# Substitutions in a minibinder against leucine-responsive regulatory protein

The starting design was a 63-residue minibinder that laid its first strand alongside a target strand and rested its first helix on the neighboring surface. The target was leucine-responsive regulatory protein from Eubacteriales, possibly a single domain of it. All structures were modeled, and every effect on binding is a prediction drawn from them.

Target sequence: MTKKEKLVDLLRQDARLSNEQLAAMLDTSADDVAAMIAELEKSGMIIGYTAIINEEEFDRNSVCAFIEVRVSPEIQCGYDDVAAVIAQYDEVSSVYLMSGGYDLAVTIKGTNLRDVAMFVTDRLAPLGGVLSTTTHFILHRYKEKDKMFLKNTDERSLVSP

Starting design: SERFRRLLRALIDRFDELIERDKNNDDFEAHSVSLTLYRDGRARVIRRYSLGGRDIEEVVEIR

Binder V33, L35, L37 and R39 made backbone hydrogen bonds with target F137, T135, T133 and L131, respectively. On the binder helix, F4 lay against target A117 and M118, L8 against R114, L11 against F137, and F15 against L113, F137 and L139.

Each design was made from, and compared with, the best so far, called the working design. Substitutions always refer to the binder.

## I12→M + K23→R + V33→I

With I12→M + K23→R + V33→I, predicted binding went up. On the helix, M12 settled against target L113, which isoleucine had only grazed. On the strand, I33 kept its backbone bond and added side-chain contact with target F137. Better hydrophobic packing may have outweighed helix residue R23 approaching the like-charged target R60, and binder F15 losing F137 and L139. This became the working design.

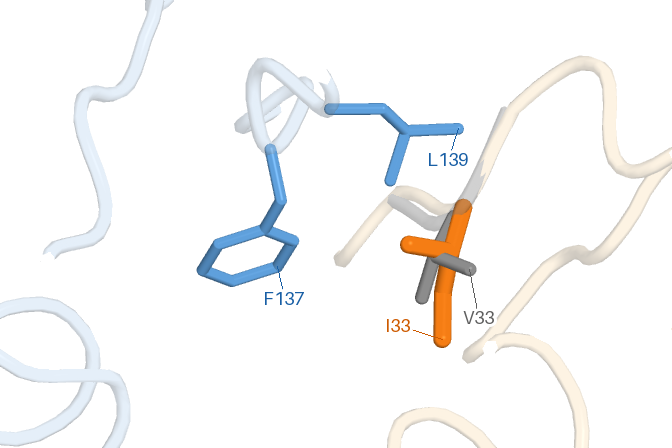
V33→I near target F137 and L139, with the old side chain gray, the new one orange and target residues blue. Only one of the repeated predictions is pictured each time, with dashes for its possible hydrogen bonds; only those that persist from model to model count as bonds in the text.

## M12→I + D22→A

The binder was changed by M12→I + D22→A, and predicted binding was impaired. No reliable complex emerged. Returning to isoleucine may have cost the reach to target L113, though the loss of helix residue D22, which had no consistent target contact, could also have mattered.

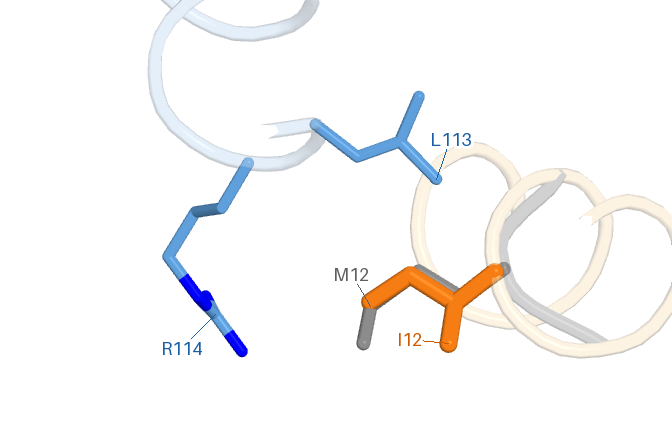
M12→I near target L113 and R114.

## S32→A + R39→Q

The design carrying S32→A + R39→Q was predicted to bind far more loosely than the working design. Strand residue S32 had only brushed target L139, while loop residue R39 had lain along L131 and bonded to its backbone. The shorter glutamine may have supported that end poorly, but the binder's placement was too uncertain to tell.

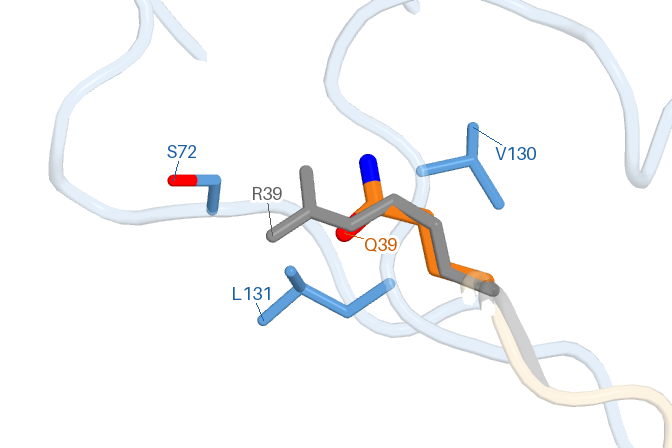
R39→Q near target S72, V130 and L131.

## I19→V + D22→A

Predicted binding went down with I19→V + D22→A. Of these helix residues, only I19 had reached the target, lightly, at L139. Neither that small contact nor the unreliable new model explained the drop, although D22→A had now appeared in both this decline and an earlier one.

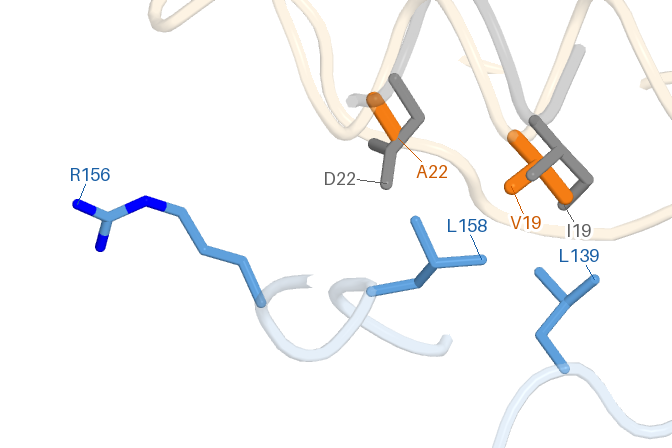
I19→V and D22→A with target L139, R156 and L158.

## D22→E + S34→I + T36→I

Introducing D22→E + S34→I + T36→I had no net effect on predicted binding. Helix residue E22 stayed out of contact. On the strand, I34 met target H136 as serine had, and I36 still lay against T134 but lacked threonine's hydrogen bond. The binder shifted, its R5 forming a salt bridge with target D122 while L11 left L113. Gains and losses apparently balanced, and the working design stood.

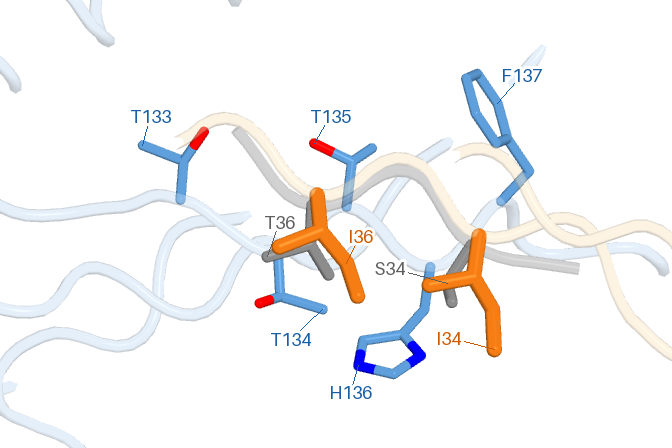
S34→I and T36→I beside target T133 through F137.

## E29→D + Y38→T

E29→D + Y38→T gave a much looser predicted binder, with no dependable docking. Both positions were on the first strand, where E29 had made no lasting contact and Y38 had covered target S132. Losing the broad ring was a plausible cause, though it was not tested alone.

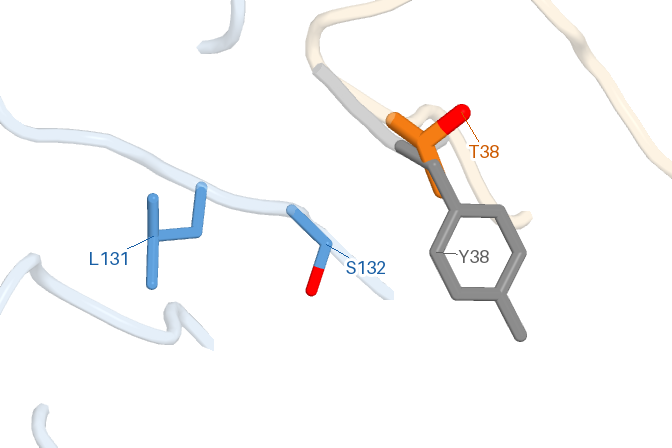
Y38→T near target L131 and S132.

## D22→A + H31→Y

Under D22→A + H31→Y, predicted binding fell sharply and the binding mode was unresolved. Strand residue H31 had skimmed target L139, where a larger ring may have fitted badly. Alanine again accompanied a decline at helix position 22, where glutamate had been tolerated, suggesting an indirect role for the acid.

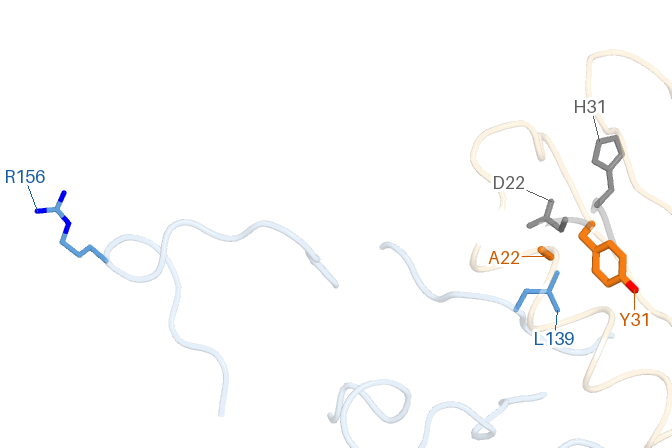
D22→A and H31→Y with target L139 and R156.

## T36→I + Y38→F

What followed T36→I + Y38→F was a large impairment of predicted binding, without a trustworthy pose. These strand substitutions removed the hydroxyl bonded to target T134 and the hydroxyl on the ring over S132. Since I36 had been tolerated earlier, suspicion fell on F38 or the pairing. A ring alone apparently did not suffice.

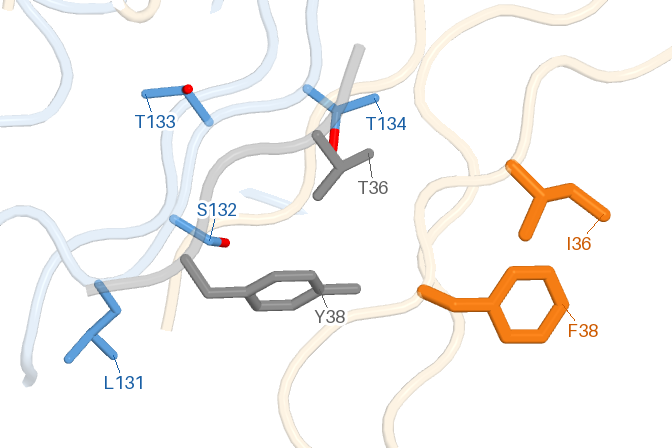
T36→I and Y38→F laid onto the earlier design's pose, beside target L131 through T134.

## F15→I + T36→Q

Evaluating F15→I + T36→Q yielded a far looser predicted binder that could not be placed reliably. Helix residue F15 had rested on target L113, and strand residue T36 had bonded to T134. Glutamine lacks the β-branching that suits threonine and isoleucine to strands, but its effect could not be separated from that of I15.

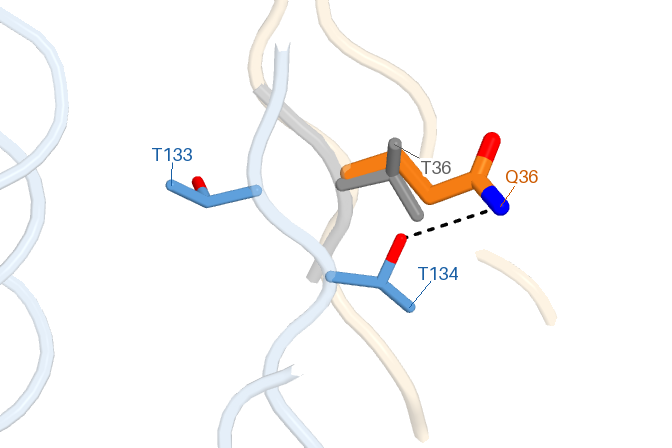
T36→Q near target T133 and T134.

## L8→E + R23→K

Predicted binding dropped steeply with L8→E + R23→K, both on the helix, and no clear pose remained. L8 had leaned on target R114, and R23 had sat near R60. Glutamate might seem a natural partner for R114, but it put a charge beside the nonpolar A117. Because the starting design had carried K23, E8 was the likelier problem.

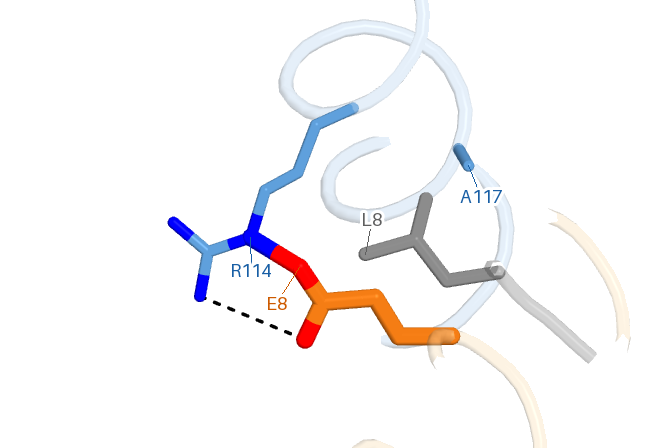
L8→E near target R114 and A117.

## L7→F + L11→Y + L37→V

The change L7→F + L11→Y + L37→V severely impaired predicted binding and left the docking uncertain. On the helix, L7 had grazed target T121 and L11 had contacted L113 and F137. Strand residue L37 had nestled among V120, T121 and A125. The new rings may have crowded the interface, or valine may have underfilled its site.

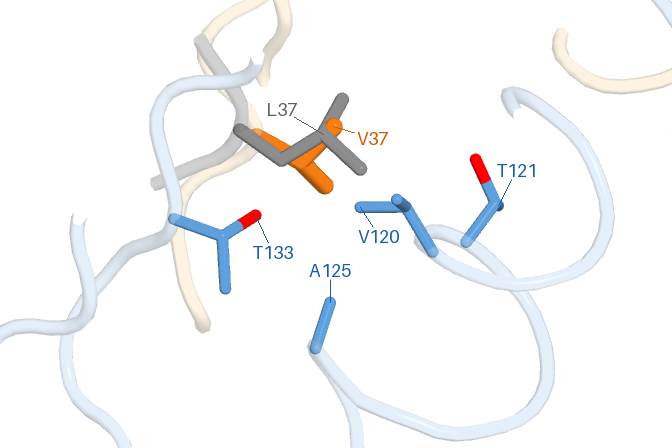
L37→V near target V120, T121, A125 and T133.

## F4→M + E29→K

With F4→M + E29→K, the binder was predicted to be about as tight as the working design. Helix residue M4 gave up phenylalanine's contacts with target M118 and T121, while strand position 29 remained out of contact. The pose shifted, pairing binder R5 with target D122 but bringing binder R9 against the like-charged R114. F4 seemed dispensable, but the substitutions were not kept.

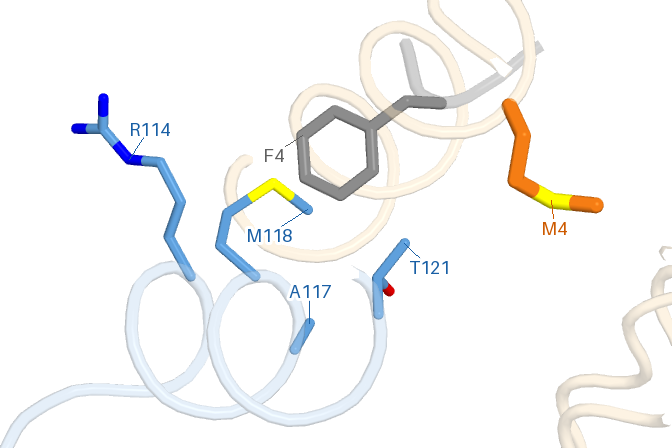
F4→M near target R114, A117, M118 and T121.

## D16→A + Y38→W

Predicted binding rose with D16→A + Y38→W. On the helix, A16 lightly met target L113, a greasy neighbor better suited to alanine than to the previously noncontacting aspartate. On the strand, W38 covered target S132 with a larger ring that, like tyrosine, can donate a hydrogen bond. The pose shifted: binder R5 paired with target D122, L8 moved from R114 to M118, and R9 approached R114. Both substitutions were carried forward, their shares of the gain unknown.

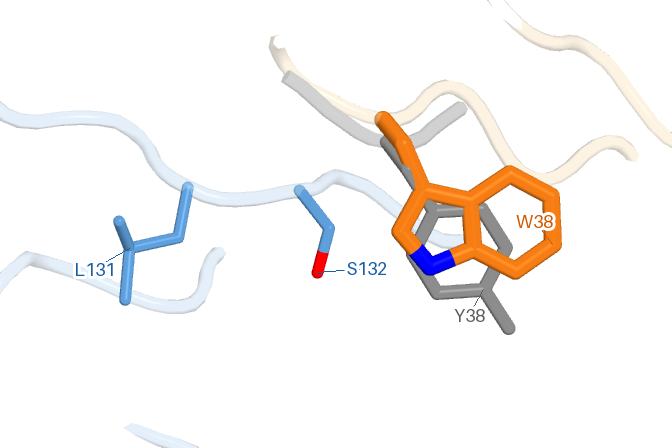
Y38→W near target L131 and S132.

## R9→G + F28→V

The substitutions R9→G + F28→V enhanced predicted binding. Helix residue R9 had pressed against target R114 and M118, whereas G9 bonded to R114 through its backbone, and binder D13 gained a salt bridge with that arginine. Relief of charge repulsion was a plausible explanation, since strand position 28 had no regular contact before or after. Binder R39 lost a hydrogen bond to the backbone of target V130. This became the working design.

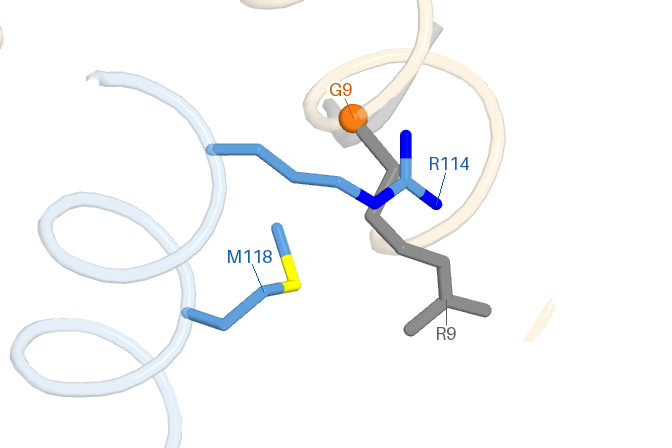
R9→G near target R114 and M118.

## A10→L + R23→W + L37→W

A10→L + R23→W + L37→W produced a much looser predicted binder with no credible placement. On the helix, A10 had brushed target R114, and R23 by now bonded to the backbone of R60. Tryptophan may have removed that bond at position 23 or overfilled the site of strand residue L37 among target V120, T121 and A125.

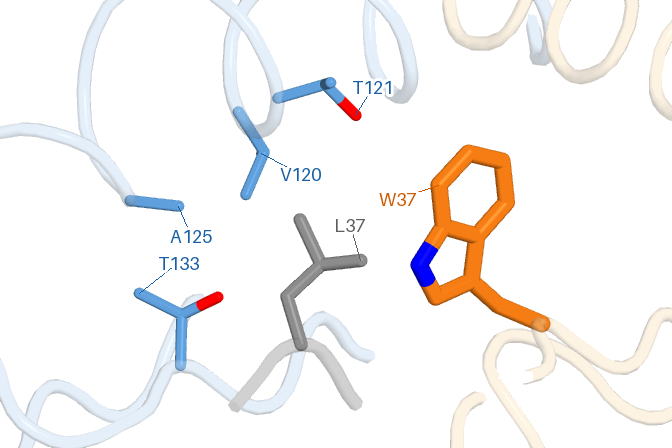
L37→W laid onto the earlier design's pose, near target V120, T121, A125 and T133.

## F15→A + R47→I

Predicted binding went up with F15→A + R47→I. Helix residue F15 had become marginal, and alanine kept its slight contact with target L113. Binder I19 now reached L113, perhaps given room by the missing ring, while F4 lost T121 and L35 lost F137. Position 47, on the second strand, stayed off the interface, so any benefit there was presumably indirect. Both substitutions were kept.

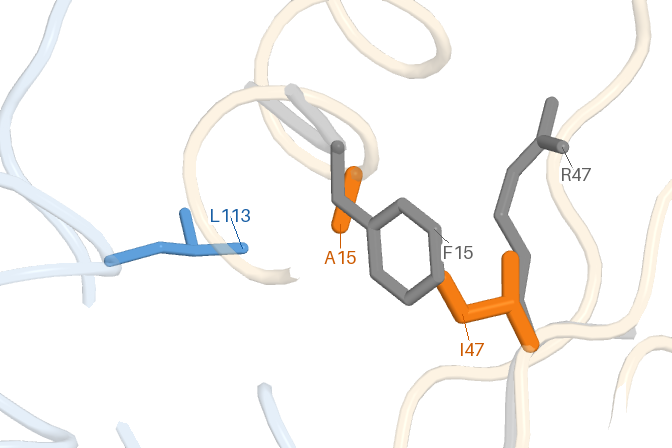
F15→A and R47→I with target L113.

## N25→D + S34→I + T36→I

Making N25→D + S34→I + T36→I had no net effect on predicted binding. Loop position 25 stayed out of contact. On the strand, I34 only skimmed target T134 to H136, and I36 exchanged a hydrogen bond to T134 for nonpolar contact. Binder I33 gained L113, but the added hydrophobic surface again brought no advantage and was not kept.

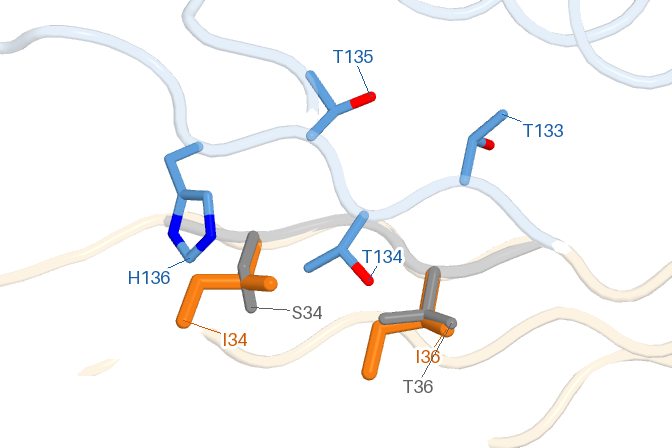
S34→I and T36→I beside target T133 through H136.

## The final design

The best design was the one reached with F15→A + R47→I. It also carried R9→G + I12→M + D16→A + K23→R + F28→V + V33→I + Y38→W, and was predicted to bind far better than the start, with a confidently modeled interface.

Final design: SERFRRLLGALMDRAAELIERDRNNDDVEAHSISLTLWRDGRARVIIRYSLGGRDIEEVVEIR

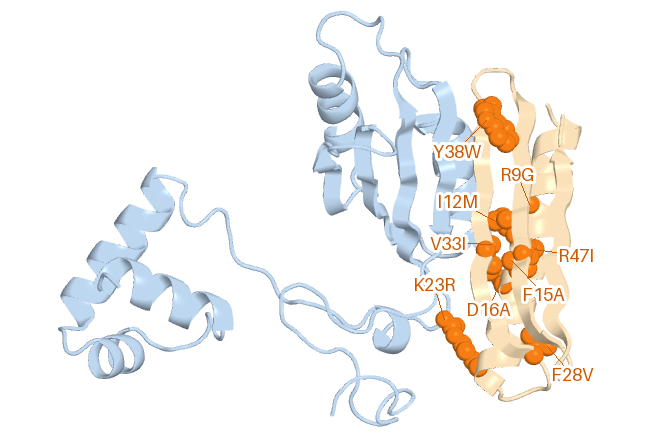
The final complex, with the target pale blue, the binder pale orange and side chains that differ from the start as orange spheres.

## What the target wants

The predictions favor a binder strand paired with target L131 through F137. Along it, they favor isoleucine at 33 against F137, leucine at 35 against A117, leucine at 37 among V120, T121 and A125, a large ring with a polar group at 38 over S132, and arginine at 39 along L131. Threonine suffices at 36.

On the binder helix, they favor hydrophobic L8, M12 and I19 across target L113, A117, M118, F137 and L139, with small residues at 9, 15 and 16. Around that core, binder R5 pairs with target D122, D13 with R114, and E20, R23 and N24 engage R60.

The predictions argue against a positive charge facing target R114, a charge at binder position 8, resizing L37, threonine or phenylalanine at 38, and alanine at 22. All substitutions were made in groups, so these individual preferences remain inferences.